# Mutating an antibody against ribosomal protein uS9

The starting design is an antibody Fv that sits across two helices of uS9, a protein of the small ribosomal subunit, and over the loop between them. All structures and binding outcomes here are computed, and none comes from an experiment.

Target: MAISYQLKSPAFRGLGRRKSSVARVILLKGSGKFTINKREAKEYLKSDIYIKDALQPFDLTQTNNTFDIRVTVRGGGLAGQAGAIRLGIARALLEISADYRSVLKEAKMLTRNTKVKERKKPGLRKARKARQFSKR

Starting design: VH: EVQLVESGGGVVQPGRSLRLSCAASEFSSSYSYLHWVRQAPGKGLEWVALIHQKYGLKYYADSVKGRFTISRDNSKNTLYLQMNSLRAEDTAVYYCARMRMGFYGLGKASDVWGQGTTVTVSS VL: EIVMTQSPAFMSATPGDKVNISCKASQDIINRLNWYQQKPGEAAIFIIQEANKLAPGISPRFSGSGYGTDFTLTINNIESEDAAYYFCLQRTPKSWTFGGGTKVEIK

Modelled complex:
């Protein structure tokens, strides 16, 4: 009986955290298949809002449909998991080119905002939002 | 689909300024780029500038960096191109456009252009 | 800056022909390439995104191929209405570049 081997494409990996969610992301050369915990991503996340949130790094790097995405995620709710996946994807993309790093940095896709800081906040109030940038 | 109409073109002297506007029938999408393309008489297409609709990140062709500014007003569905320190080589028809990336079942790819507005820079 | 070299600059074709237009990038752009059709005096029309994805409403006589640096637009069974300029556009995240264009005439 012949044993068949599948040659694995180069893979890029990233770990993302958001609140109590942790995501391990693997990007493989492919056509945009997206699986989370061995389920199709739309089935897992339920909502296009969460899928759009998670996939933002690909929009910014213009690498739409270039990679298959495999995710193992644990903890938290679906919103936190989508954010953890987003950070994991952004970190996996970091290994590829300087163009990706700079765009992702400018869009603040590489920071894990663990939360509120002391100075004030421009948290998210009605008219203002968002900002932030946290450090490490 | 979205419709785009440019305005604000005209004849101006070198060194002067002009602001182009692009009215859109709708603007919202997290997977879209608004951009300007120009075409000098008898020449090919030249990309000028883009703005990422969601993040507001702006990028420019080297030929216009420091002189042109792209911006938008989402409440008015309007894209702008402020052109300062105009030169003869800026003479062209200017098209505004909205590019949308098709992505994982979240919409169809498109790049919709307006009809163009003419800018002539001459003494 | 990424340079896009299109060839040929001009071609003449007979109705029914299969036509290929080449676009070559000075750097690897993966699949980040669009194709456009422009008739004189008009705005360009988007025909292909991501090298090979046909735009909605565009005839399936058009197809695209390529990855990395070498890309081709193919027009099968060319018709008189296909006479136009054709441009490729590369899309890296911070800078986009058009090719020089290919004028296609139909005899």
């Amino acid at each position: 009986m012949a044993i068949s081997y599948q040659l694995k494409s180069p893979a890029f990996r990233g770990l993302g955290r958001r609140k109590s969610s942790v995501a391990r992301v693997i990007l493989l050369k492919g056509s945009g298949k997206f699986t989370i915990n061995k389920r199709e991503a739309k089935e897992y996340l339920k909502s296009d809002i969460y899928i759009k949130d998670a996939l933002q790094p690909f929009d910014l790097t213009q690498t739409n449909n270039t990679f298959d995405i495999r995710v193992t995620v644990r903890g938290g709710g679906l919103a936190g998991q989508a954010g953890a996946i987003r950070l994991g994807i952004a970190r996996a993309l970091l290994e590829i080119s300087a163009d990706y790093r700079s765009v992702l940095k400018e869009a603040k896709m590489l920071t894990r905002n663990t939360k509120v800081k002391e100075r004030k906040k421009p948290g998210l109030r009605k008219a203002r939002k968002a900002r932030q940038f946290s450090k490490r | 689909e979205v419709q785009l109409v440019e305005s604000g073109g005209g004849v101006v002297q070198p060194g002067r300024s002009l602001r182009l506007s692009c009215a859109a029938s709708e603007f919202s999408s997290s997977y879209s780029y608004l951009h300007w393309v120009r075409q000098a008489p008898g020449k090919g297409l030249e990309w000028v500038a883009l703005i990422h609709q969601k993040y507001g990140l702006k990028y420019y062709a080297d030929s216009v960096k420091g002189r042109f500014t792209i911006s938008r007003d989402n409440s008015k569905n309007t894209l702008y191109l402020q052109m300062n320190s105009l030169r003869a080589e800026d003479t062209a028809v200017y098209y505004c456009a909205r590019m949308r990336m098709g992505f994982y079942g979240l919409g169809k790819a498109s790049d919709v252009w307006g009809q163009g507005t003419t800018v002539t820079v001459s003494s | 800056e990424i340079v896009m070299t299109q060839s040929p600059a001009f071609m003449s074709a007979t109705p029914g022909d299969k036509v290929n237009i080449s676009c070559k990038a000075s750097q690897d752009i993966i699949n980040r390439l669009n194709w456009y059709q422009q008739k004189p005096g008009e705005a360009a029309i988007f025909i292909i995104q991501e090298a090979n994805k046909l735009a909605p409403g565009i005839s399936p006589r058009f197809s695209g191929s390529g990855y990395g640096t070498d890309f081709t637009l193919t027009i099968n069974n060319i018709e008189s209405e296909d006479a136009a300029y054709y441009f490729c556009l590369q899309r890296t995240p911070k800078s986009w570049t058009f090719g020089g264009g290919t004028k296609v005439e139909i005899k």

Antibody residues carry H: or L: for the heavy or light chain and are numbered sequentially along each. Unprefixed residues belong to the target. The heavy chain covers the helical face around K52, Q56 and D59, the light chain's third loop reaches Y100 and V103, and both chains meet at Q62. Each round mutates the parent sequence, the best design so far.

## H:L57S and L:R91N

H:L57 rests against E106, and L:R91 hydrogen-bonds to Q62. Is the variant with H:L57S and L:R91N a weaker or stronger predicted partner? Weaker, it appears.

Both shorter side chains only graze their old partners, and neighboring H:Y59 loses its hydrogen bond to E106. Lost reach is a plausible cause at either site.

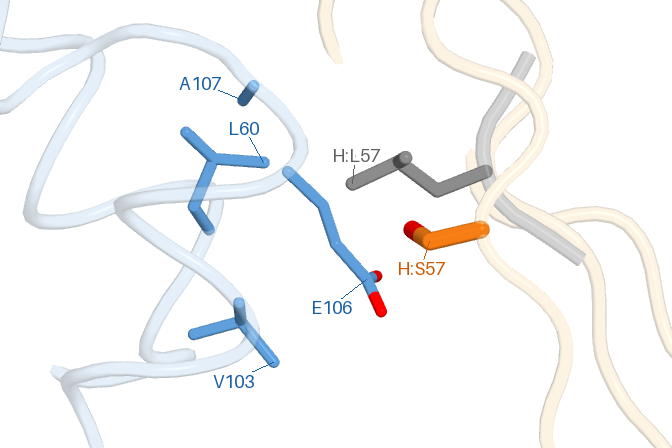
H:L57S near V103 and E106, with the old side chain gray, the new one orange and target residues blue. Dashes in these pictures mark polar contacts in a single prediction; the text follows the consensus of the predictions, so the two can differ.

## H:S30R and L:I30N

H:S30 brushes D59, while L:I30 brushes T66 and Y100. Suppose H:S30R and L:I30N were present: would predicted binding be poorer? No, about as good as before.

The arginine finds no lasting partner, and the asparagine just skims Y100. These marginal positions probably have little to lose. The parent sequence stays.

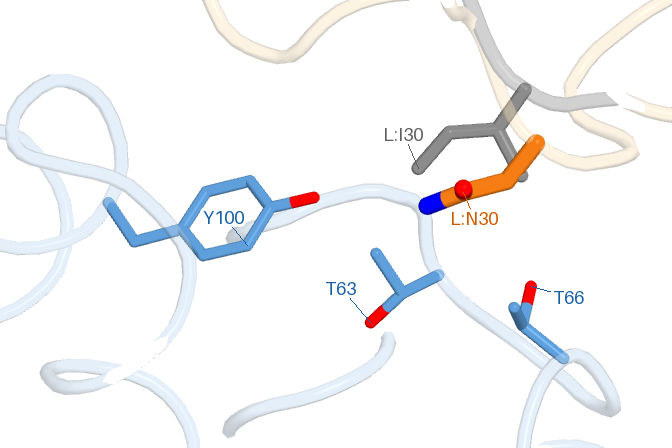
L:I30N with T63, T66 and Y100.

## H:Y31F and H:G102S

H:Y31 lies against K52 and D59 and hydrogen-bonds to the K52 backbone. H:G102 hardly meets N64 and N65. How do H:Y31F and H:G102S affect modelled binding? Positively, most likely, and both enter the parent sequence.

Phenylalanine keeps the packing without the hydroxyl, and the serine's backbone hydrogen-bonds to N65. Serine is less flexible than glycine and may steady the loop, though neither mutation is tested alone.

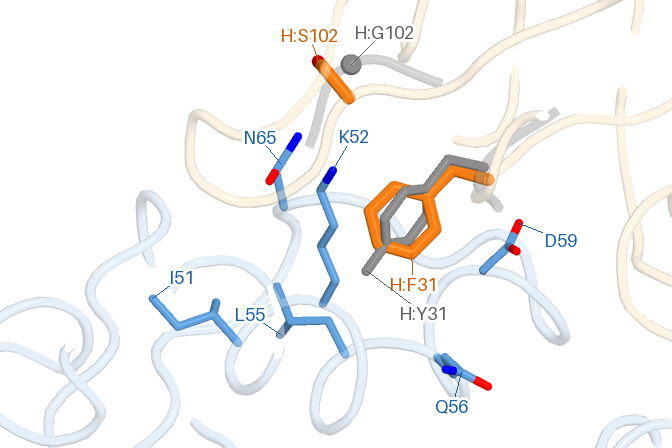
H:Y31F and H:G102S with K52, L55, D59 and N65.

## L:I30L

L:I30 now leans on T63. In the model, does L:I30L tighten or loosen the complex? Neither, so it is set aside.

Leucine settles against T66 instead, apparently trading one small hydrophobic contact for an equivalent one.

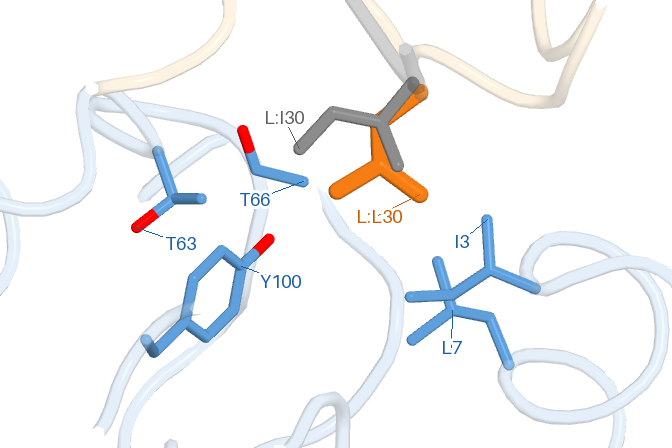
L:I30L with T63, T66 and Y100.

## H:Y33F

H:Y33 packs against Q62 and hydrogen-bonds to the D59 backbone. Does H:Y33F do anything to predicted binding? Not really, and tyrosine stays.

Phenylalanine loses the hydrogen bond but still covers Q62, suggesting that the ring matters more than its hydroxyl.

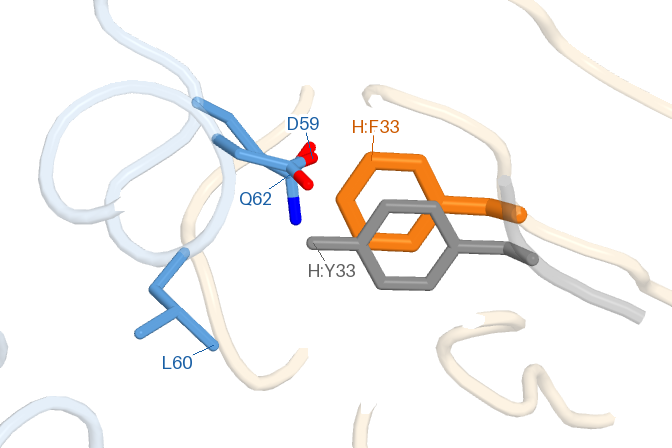
H:Y33F with D59, L60 and Q62.

## H:L57W and H:Y104N

H:L57 sits on E106. H:Y104 nestles among G32, F34, L55, F58 and I69, with hydrogen bonds to N65 and the F67 backbone. Do H:L57W and H:Y104N make a weaker or stronger predicted partner? Much weaker, it appears.

The model cannot place this variant reliably, so there are no new contacts to read. Tryptophan may crowd the helix, or polar asparagine may suit the hydrophobic patch poorly.

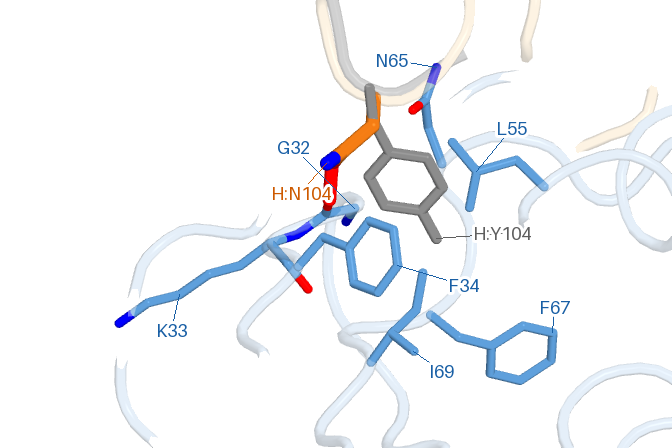
H:Y104N with G32, F34, L55, F67 and I69.

## H:F103Y

H:F103 contacts F58, D59 and N64. With H:F103Y, would the antibody be a poorer binder in the model? No, it holds about level, and phenylalanine is retained.

Tyrosine only brushes its surroundings, but the backbones of H:F31 and H:S102 gain hydrogen bonds to D59 and N64. These may offset the looser packing.

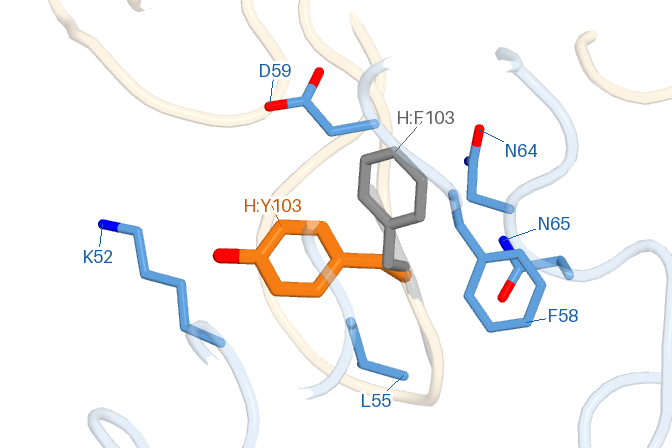
H:F103Y with L55, F58, D59 and N64.

## L:R32I

L:R32 packs against Q62 and Y100 and hydrogen-bonds to Y100 and the T61 backbone. What is the predicted impact of L:R32I? Positive, most likely, and it joins the parent sequence.

Isoleucine makes only glancing contact with Q62, T63, T66 and Y100, so the contacts do not explain the gain. Perhaps burying a flexible, charged arginine costs more than its hydrogen bonds repay.

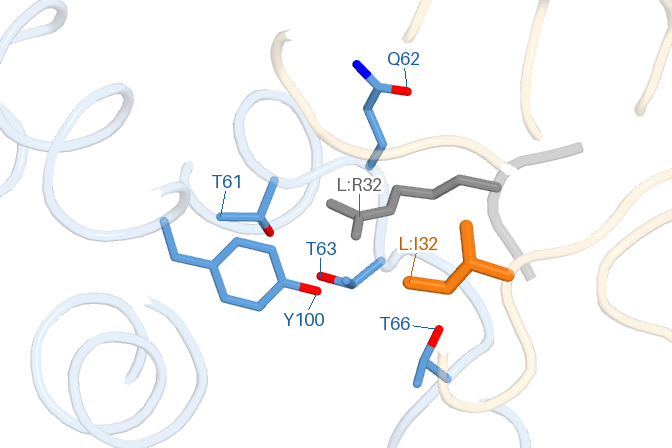
L:R32I with T61, Q62, T63, T66 and Y100.

## H:Y55S

H:Y55 hydrogen-bonds to Q56 and covers L60 and A107. Does H:Y55S tighten or loosen the modelled complex? It loosens it, and is dropped.

Serine scarcely reaches L60 and loses Q56. Tyrosine probably suits this spot because its ring spans nonpolar side chains from both helices while its hydroxyl meets a polar one.

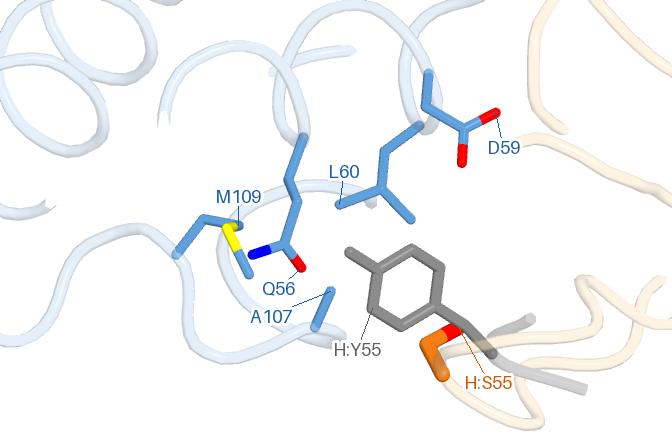
H:Y55S with Q56, L60, A107 and M109.

## H:S102I and L:K94H

The backbone of H:S102 bonds to N65. L:K94 lies against V103 and hydrogen-bonds to the target's own S102. Do H:S102I and L:K94H change predicted binding? Yes, they weaken it greatly.

Isoleucine keeps the backbone bond, but histidine has no stable contact, and the H:Y59 bond to E106 disappears. Losing lysine's reach and charge near this acidic residue is a likely contributor, though isoleucine may share the blame.

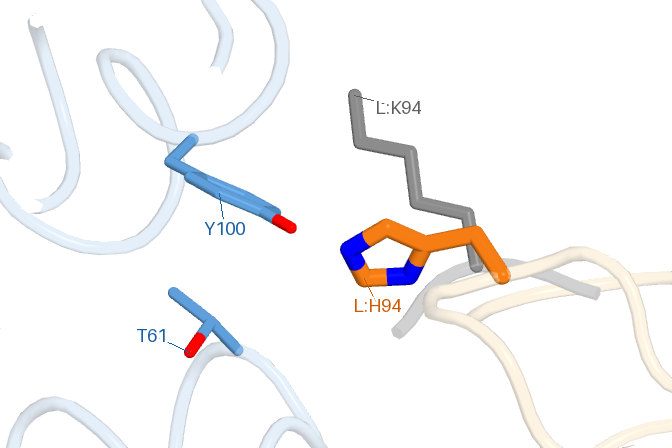
L:K94H with T61 and Y100, the old binder overlaid on the new pose.

## L:D28N and L:T92L

L:D28 grazes Q6, and L:T92 grazes Q62 and D99. Is the variant with L:D28N and L:T92L a weaker or stronger predicted partner? Far weaker, it appears.

Neither new residue holds a contact, and H:Y33, H:Y59 and H:M101 lose interactions with D59, V103 and Q62 respectively. The faint original contacts cannot explain so large a drop. An altered loop shape is one possibility.

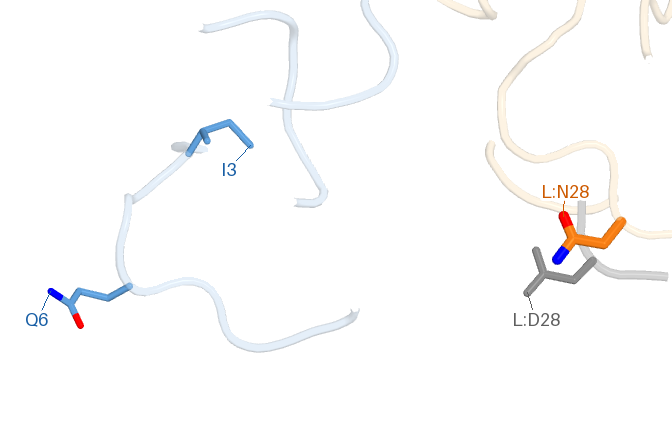
L:D28N with I3 and Q6.

## H:S102I and L:R91K

H:S102 bonds through its backbone to N65, and L:R91 bonds to Q62. Would H:S102I with L:R91K give a poorer binder in the model? Yes, a poorer one.

Isoleucine now just packs against N65, lysine hardly reaches Q62, and L:P93 loses its backbone bond to Q62. Like asparagine earlier, lysine seems unable to stand in for arginine's hydrogen-bonding head. H:S102I also appears in an earlier loss, however, so the cause remains open.

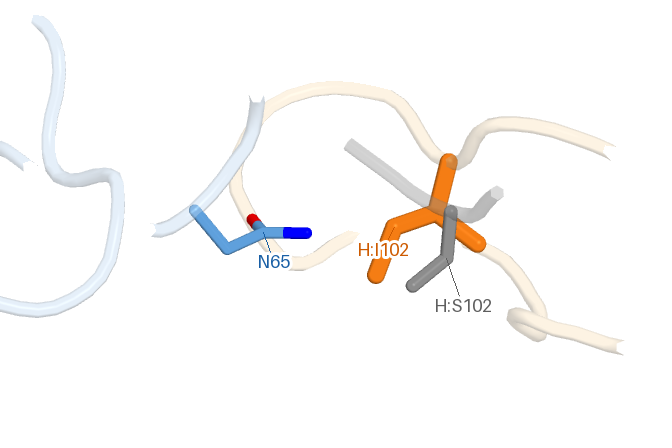
H:S102I beside N65.

## H:Y104V and L:I30L

In the current parent sequence, H:Y104 has shifted to pack against F34 and E40, bonding to E40 and the A41 backbone. L:I30 rests on T66. How do H:Y104V and L:I30L affect computed binding? Positively, most likely, and both are carried forward.

Valine lightly touches G32, F34 and L55, leucine keeps T66, and H:L106 regains D48. L:I30L alone was neutral in an earlier parent, which points tentatively to valine. A compact nonpolar residue may let the loop settle beside this patch better than tyrosine or asparagine.

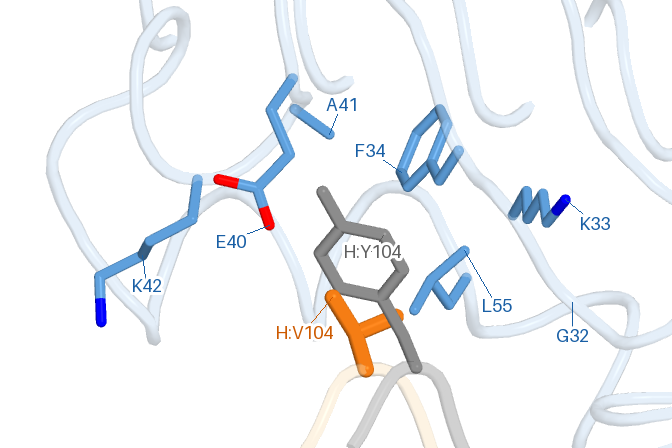
H:Y104V with G32, F34, E40, A41 and L55.

## H:S30G and H:L57R

H:S30 skims D59, and H:L57 packs against E106. Do H:S30G and H:L57R tighten or loosen the modelled complex? They loosen it sharply, and the parent sequence stands.

No trustworthy pose emerges, although arginine might have paired with E106. Every replacement of H:L57 comes in a losing pair, hinting that leucine's size and nonpolar character fit here. Glycine could also make its own loop too mobile.

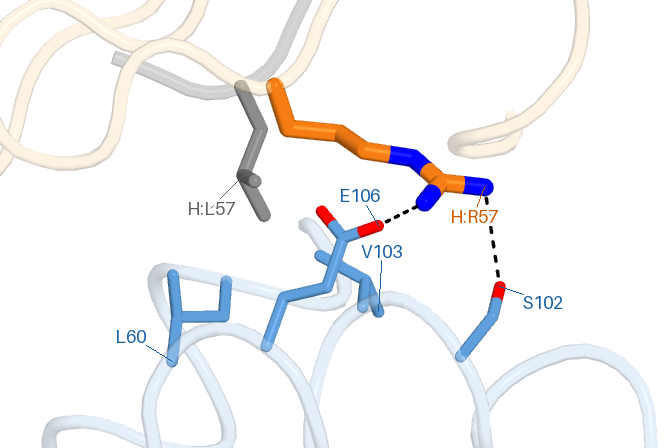
H:L57R with L60, S102, V103 and E106.

## What this target wants

The best design carries H:Y31F, H:G102S, H:Y104V, L:I30L and L:R32I. It is predicted to bind far better than the start, with a confidently modelled interface.

Final design: VH: EVQLVESGGGVVQPGRSLRLSCAASEFSSSFSYLHWVRQAPGKGLEWVALIHQKYGLKYYADSVKGRFTISRDNSKNTLYLQMNSLRAEDTAVYYCARMRMSFVGLGKASDVWGQGTTVTVSS VL: EIVMTQSPAFMSATPGDKVNISCKASQDILNILNWYQQKPGEAAIFIIQEANKLAPGISPRFSGSGYGTDFTLTINNIESEDAAYYFCLQRTPKSWTFGGGTKVEIK

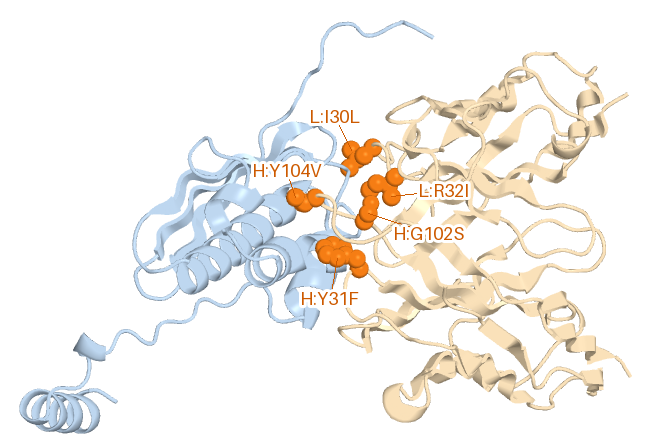
The final complex, with the target pale blue, the binder pale orange and the mutated side chains as orange spheres.

The predictions favor aromatic rings along the helix from L55 to L60: H:F31 over L55, F58 and D59, H:H52 bonding to D59, and especially H:Y55 linking Q56, L60 and A107. Around Q62 they favor a ring at H:33, with L:R91 and L:W96 supplying hydrogen bonds. Backbone bonds from a small H:S102 hold N64 and N65. On the other helix, H:L57 and H:Y59 meet E106, while L:P93 and L:K94 cover V103.

Modest nonpolar side chains are favored at L:32 and probably H:104, and L:30 appears tolerant. The clearest thing to avoid is shrinking H:Y55. Paired mutations also argue, less directly, against replacing H:L57, L:R91 or L:K94, putting isoleucine at H:102, or changing L:D28 and L:T92 together.